# Editing a minibinder against a bacterial DUF4433 domain-containing protein

Target, the DUF4433 domain-containing protein: MMPRAPDLVSLYRLMHMENLRTLLTRGALHAPNFTPDDGLPYRAIHNPSVQAGRHDRPIGYGPGGTCHDYVPFYFGPLSVMLLNLKTGRVEGYNEGQAPLIYLTTTQPNVQAAGCQFVFSDGHGLARFTGWYDDLAQLDQVDWNLVGARYWADQPDDNDRKRRKQAEFLIWQY

Starting binder: MDDDFDADFDADDPEDQEALLALWDEVMAYLKQGGELPLRDPDGGPIPFSALAVTDNREEVREIYREAL

A model of the two together, with the target as the first chain:
Amino acid sequence: MMPRAPDLVSLYRLMHMENLRTLLTRGALHAPNFTPDDGLPYRAIHNPSVQAGRHDRPIGYGPGGTCHDYVPFYFGPLSVMLLNLKTGRVEGYNEGQAPLIYLTTTQPNVQAAGCQFVFSDGHGLARFTGWYDDLAQLDQVDWNLVGARYWADQPDDNDRKRRKQAEFLIWQY
Amino acid sequence: MDDDFDADFDADDPEDQEALLALWDEVMAYLKQGGELPLRDPDGGPIPFSALAVTDNREEVREIYREAL
């Protein structure tokens, strides 16, 4: 039985601190497909194969489009991505935690701004991941596992890694 | 190129489990607001964002703010 959504849902996006200069200069946060062609640098920390898959991944809910039409957030700070960066599992990245920060906001702030969104109950590229555009369905997120210190798949639950990586995607038109 | 999501991790490796626990303790000890980001969505409505330090880098973040603003 999954727990209920918390009263205040916080959203976390991991990024390289040097990207703050670009964000502050632009005055806006852009989805990959809406990044201005302004010559400003962006230090990537992502896995290239995951990004290639997300580029083509259609979203059948909310405003539609693909994963790269949205700015993605995790529901907590203890993310699989952060561990991969720390442990050297991201090709081309060997700086550890030192340059990393979270960009954060809350679901009520996103709603008050009038943004369109979708969210998932697991990793966005996984075939079984459910997608939702109605905040009444936030209980579909596995809030115990999203906050858990351990999320390894188990013989009696081989879907924990997927559910740990639930995402909130903020639309960029 | 602004998307930083990555999901590839083998949690069954004991060295990964030890690294995981050490990382979580470090993150929770440092999770601190570095500063507000007055960013907008494309339609012009502000979404209040904050930067949170996950390691001992808060002063570097503040310097970036001073230089940019």

All structures here, and all verdicts on whether an edit strengthens, weakens or preserves binding, are computed rather than measured.

## Design 1: Q17L, L20V, L23N, L69Y

This variant's predicted affinity falls below that of the starting binder, our first reference. Originally, the binder's first helix sets Q17 against target Y150, L20 against L83, Y150 and W151, and L23 against a patch including L82 and L83. The variant cannot be placed reliably, but shortening L20 and making L23 polar may weaken that hydrophobic face.

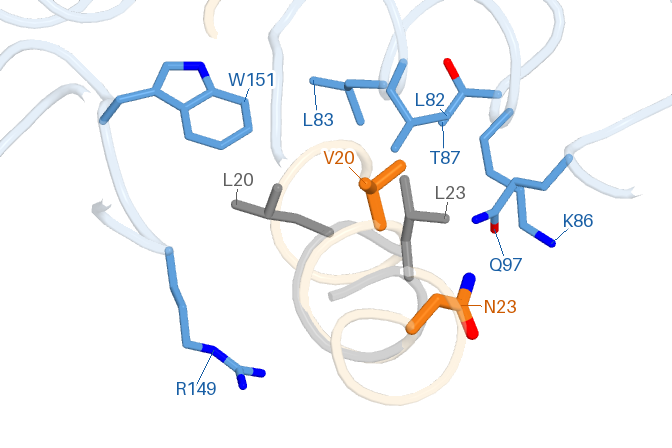
L20V and L23N beside target L82, L83 and W151, with old side chains gray, new ones orange and target residues blue. These views use one predicted model apiece and draw its polar contacts as dashes; the text counts only contacts that most of the models share.

## Design 2: L23K, S50W

With L23K and S50W in place, the binder is expected to bind worse, and its position is uncertain. Lysine brings a charge to target L82 and L83, while tryptophan might crowd the strand where binder S50 pairs with target T104. Either could be responsible.

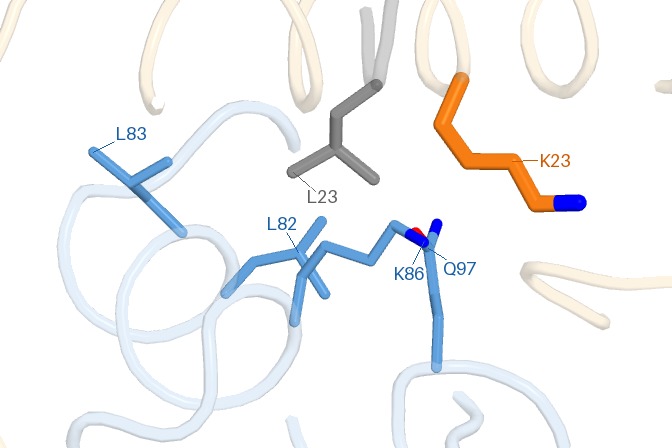
L23K beside target L82, L83, K86 and Q97.

## Design 3: A7L, D41K, V61A, I64A

After these edits, the modelled binder holds on more loosely than the reference. There is no trustworthy pose to inspect. However, I64 in the binder's second helix normally covers target M17, L20 and R21, with V61 grazing the same area, so the alanines probably give up useful packing.

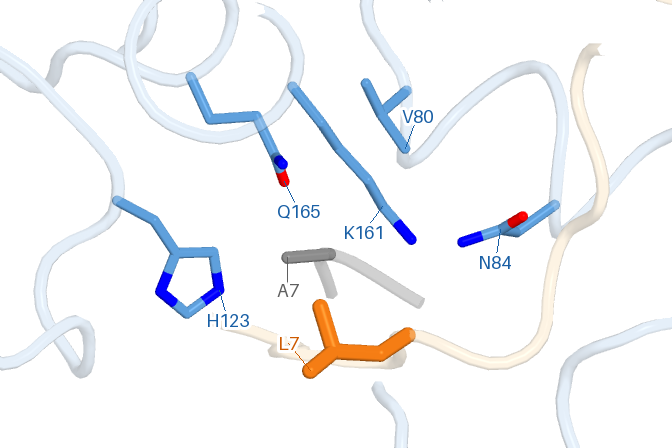
A7L laid onto the earlier design's pose, near target V80, N84, H123 and K161.

## Design 4: I47H, L52I

The I47H, L52I variant's predicted affinity is about unchanged, and the reference stays. Binder loop residue 47 trades target T105 and C115 for Y173. Residue 52 stops packing against target T104 but keeps its backbone hydrogen bond to Y102, which suggests that the strand pairing tolerates this swap.

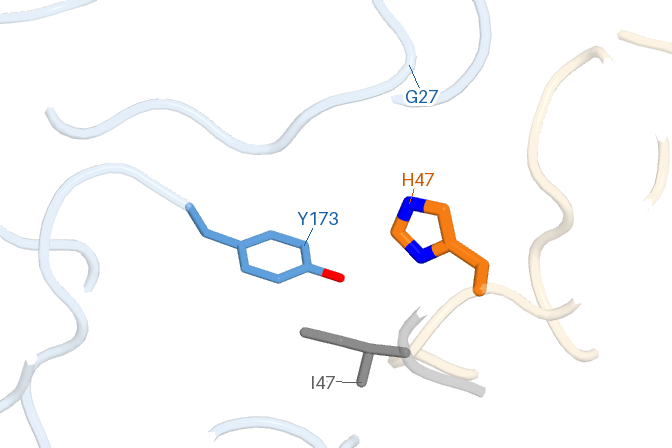
I47H near target G27 and Y173, with the old binder laid onto the new pose.

## Design 5: A7S, D8E, A11M, L52F

With these edits, predicted binding is worse. Binder A7 and D8 only skim the target in the reference, whereas A11 rests on target A152 and L52 on T104. Larger side chains may fit poorly at 11 or 52, though no reliable complex is available to show it.

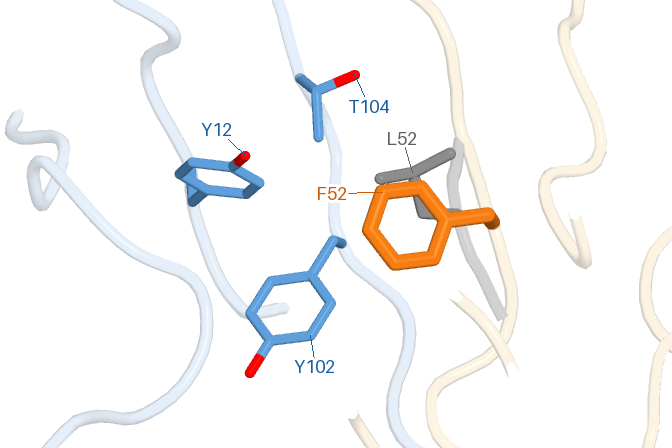
L52F beside target Y12, Y102 and T104.

## Design 6: D41A, S50Y, I64V, E67A

This binder is predicted to hold on less tightly than the reference, and its placement is unresolved. E67A removes the charge that pairs with target R21, and I64V trims the neighbouring hydrophobic contact. S50Y again puts a ring on the binder's strand. The individual costs cannot be separated.

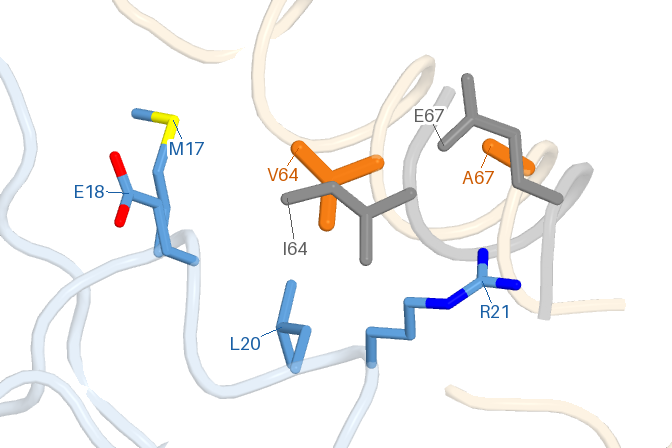
I64V and E67A beside target M17, E18, L20 and R21.

## Design 7: A11W, P42H, N57E, E60I

The variant's computed affinity drops sharply, leaving no dependable pose. In the reference, binder N57 hydrogen-bonds to the backbone of target A98 and L100, and glutamate lacks the amide donor that may be needed there. Tryptophan could also be too large beside target A152.

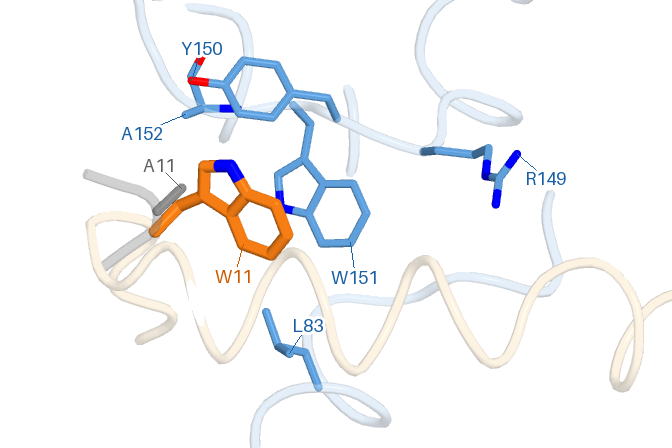
A11W near target Y150, W151 and A152.

## Design 8: M28E, P42K

With M28E and P42K in place, the binder is predicted to bind far better. On the first helix, M28 only brushes target L78, but E28 packs against it and forms a salt bridge with R149, joining binder D25 at that arginine. In the loop, K42 gives up proline's contact with target Y173 and lies lightly against L24 and T25. The salt bridge is the likelier explanation, although neither edit is tested alone. Both carry forward in the new reference.

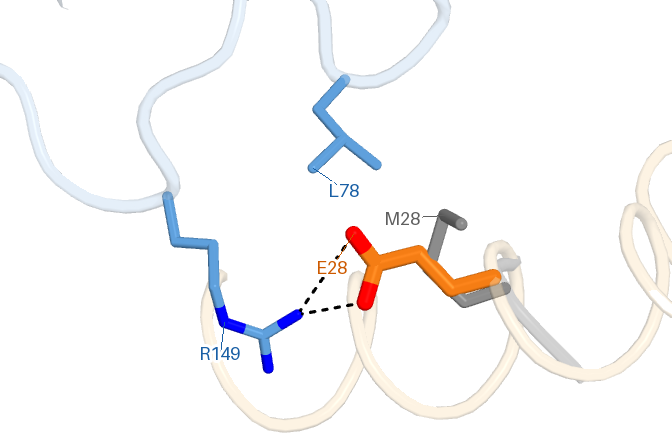
M28E beside target L78 and R149.

## Design 9: W24M, V54T

After W24M and V54T, the predicted hold is looser than the reference's. Binder W24 spans target L78, S79, L82, R149 and W151 and hydrogen-bonds to the R149 backbone. Methionine keeps only the packing against L78 and R149. T54 adds hydrogen bonds to target Q97 and L100, but apparently these cannot make up for the indole.

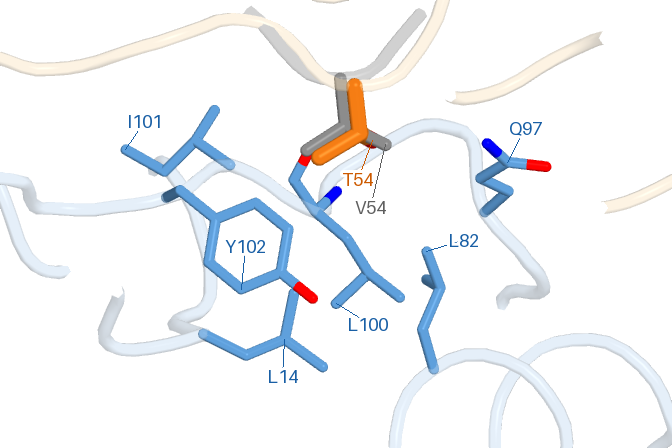
V54T beside target Q97, L100, I101 and Y102.

## Design 10: D4Q, F5L, D16A, V27E

This variant's predicted affinity decreases greatly. D4Q loses a salt bridge to target R13, D16A loses one to R89, and F5L lets go of Q51 and E167. Binder V27 rests on target L78, whereas glutamate finds no stable partner. Losses of charge pairing and packing probably add up.

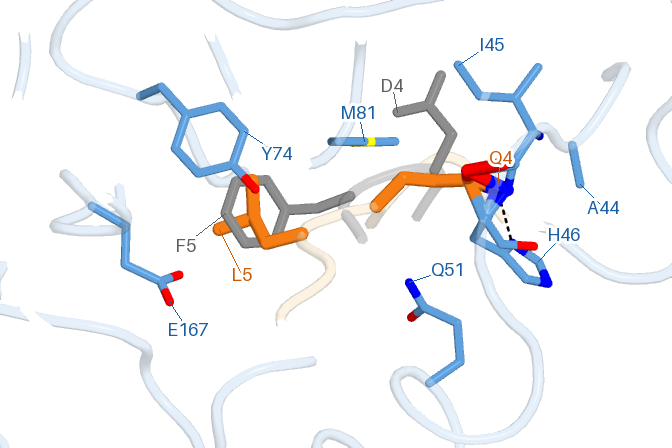
D4Q and F5L near target I45, Q51, Y74 and M81.

## Design 11: L23I, A51S

With L23I and A51S, the binder is expected to bind far worse. L23 reaches target L82, L83 and K86, while isoleucine retains only L83, perhaps because it branches closer to the backbone. S51 picks up target T105 and N109, but binder N57 loses M17 and L100. Even modest edits seem able to disturb distant contacts.

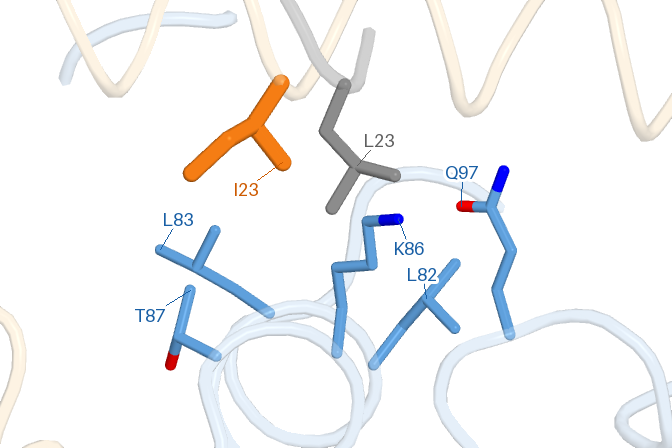
L23I beside target L82, L83 and K86.

## Design 12: D2K, D10G, D25E, K42M

After these edits, the modelled grip is much looser than the reference's. Reversing the charge of binder D2 removes its salt bridge to target R26 and its contacts with T35 and Y42. D25E keeps its charge yet loses the bridge to target R149, suggesting that side-chain length matters there.

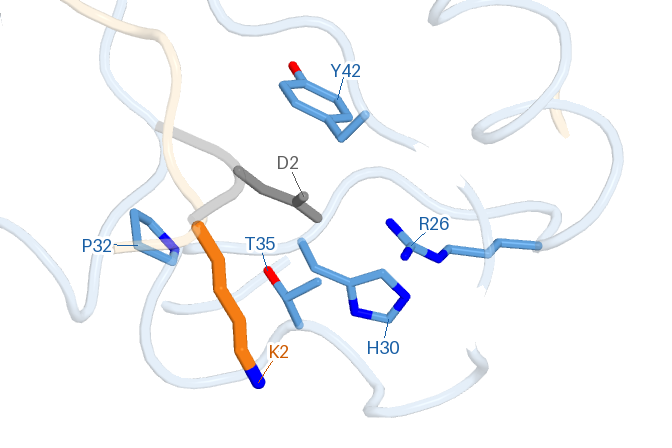
D2K near target R26, T35 and Y42.

## Design 13: F5E, L20F

The F5E, L20F variant's computed affinity is roughly maintained, and neither edit is kept. E5 exchanges packing against target P72 and Y74 for a salt bridge to R54 and a hydrogen bond to H123. F20 reaches further, to target L78 and V80, but binder W24 loses W151 and its bond to R149. Gains and losses plausibly cancel.

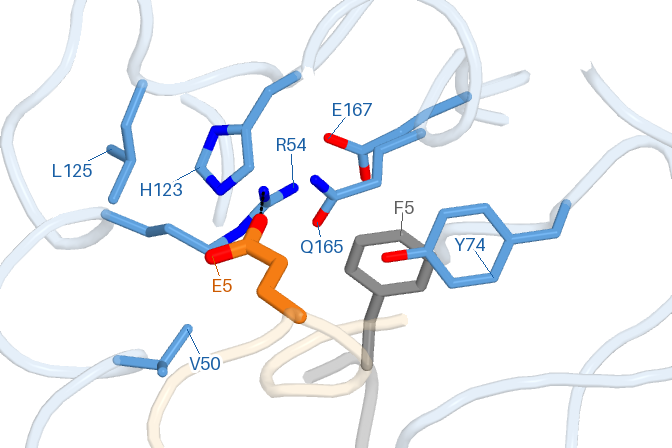
F5E near target V50, R54 and H123, with the old binder laid onto the new pose.

## Design 14: M1Y, D2E, V54Y, N57V

With these edits in place, predicted binding is far worse. Valine cannot reproduce the hydrogen bonds from binder N57 to target A98 and L100, and E2 loses the salt bridge to target R26. Y54 adds packing against target L82 and Q97, but the polar losses may outweigh it.

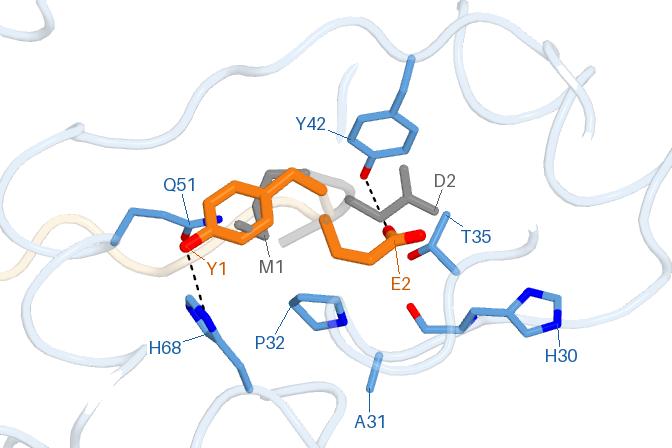
D2E and M1Y near target P32, Y42, Q51 and H68.

## Design 15: F9Y, L39I, N57E, A68L

This binder is predicted to hold on far more loosely than the reference, and cannot be positioned with confidence. N57E again replaces the amide that bonds to the target backbone, making it a suspect. Binder L39 and A68 both lean on target L24, so reshaping them could also contribute.

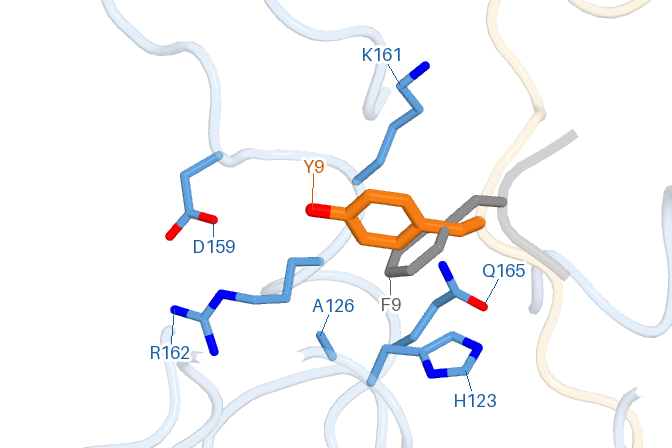
F9Y near target H123, K161 and Q165.

## Design 16: F9Y, L31M, S50A, T55S

The variant's predicted affinity increases, and it becomes the reference with all four edits. Binder residue 9 moves from target K161 to L83 and R89, while S55 gains hydrogen bonds to the backbone of target Q97 and A98. M31 still meets target P77, and A50 preserves the bonds to T104, which use the binder's backbone. Binder E36 also gains a bond to T104. These additions may explain the improvement, but no single edit can claim it.

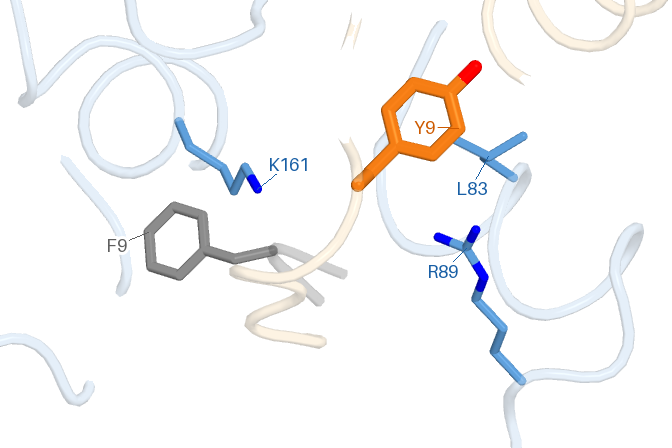
F9Y near target L83, R89 and K161, with the old binder laid onto the new pose.

## Design 17: D10S, E26M, I47M, A51N

With these edits, the binder is expected to bind much worse. M26 gains packing against target Q97, while residue 47 loses G27. Binder L21 and W24 also lose their hydrogen bonds to target R149, hinting that the first helix sits less well. The edited residues' own contacts hardly explain so large a drop.

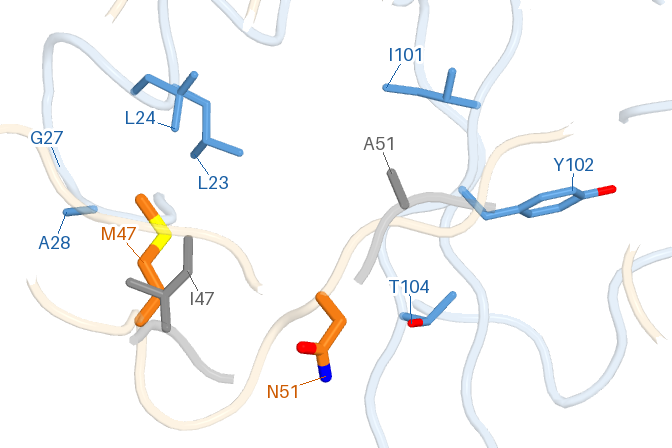
I47M and A51N near target G27, I101 and Y102.

## Design 18: F5E, V54T

After F5E and V54T, the predicted hold is far looser than the reference's, and the binder shifts on the target. Binder residue 5 makes only glancing contact before and after. T54 loses valine's packing against target L100 and Y102 and the backbone bond to Q97, and several first-helix contacts go too. Since T54 makes those contacts in design 9, its fit seems to depend on context.

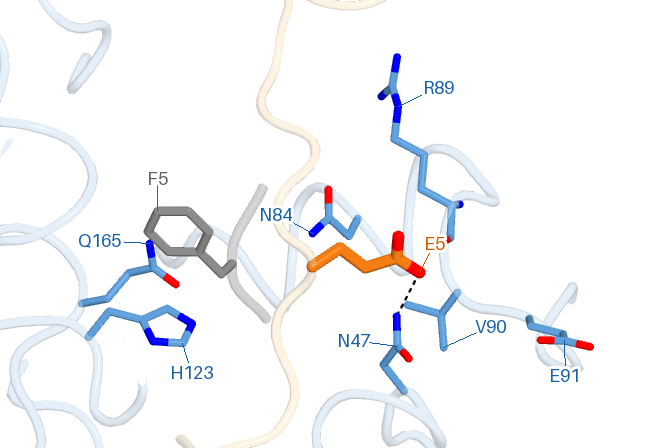
F5E near target N84, R89, H123 and Q165.

## The resulting binder

Design 16 is the overall best, predicted to bind far better than the start. It carries F9Y, M28E, L31M, P42K, S50A and T55S.

Final sequence: MDDDFDADYDADDPEDQEALLALWDEVEAYMKQGGELPLRDKDGGPIPFAALAVSDNREEVREIYREAL

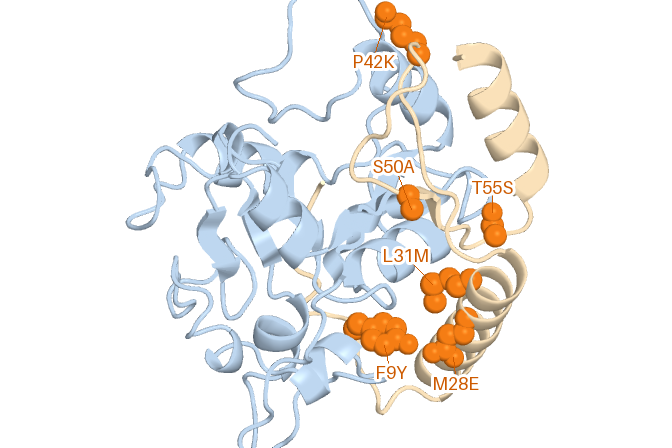
The final complex, with the target pale blue, the binder pale orange and side chains that differ from the start as orange spheres.

## What this target wants from a binder

The predictions favor a hydrophobic helix face, with binder L20, L23 and W24 covering target L78, L82, L83 and W151. Acidic residues flank it: binder D16 pairs with target R89, and D25 and E28 with R149. Nearby, an aromatic residue at binder position 9 lies against target L83 and R89.

They also favor a short strand, with a small residue at binder position 50 and an aliphatic one at 52, paired with the backbone of target T104 and Y102. Binder F49 and V54 supply hydrophobic packing on either side, and the short polar S55 and N57 bond to the target backbone at Q97, A98 and L100. On the second helix, binder I64 covers target M17 and L20, and E67 pairs with R21.

Because the edits come in groups, the warnings are inferences. The predictions argue against replacing binder L23, W24, V54 or N57, placing bulky rings at 50, shrinking I64, or disturbing the acidic residues that meet the target's arginines.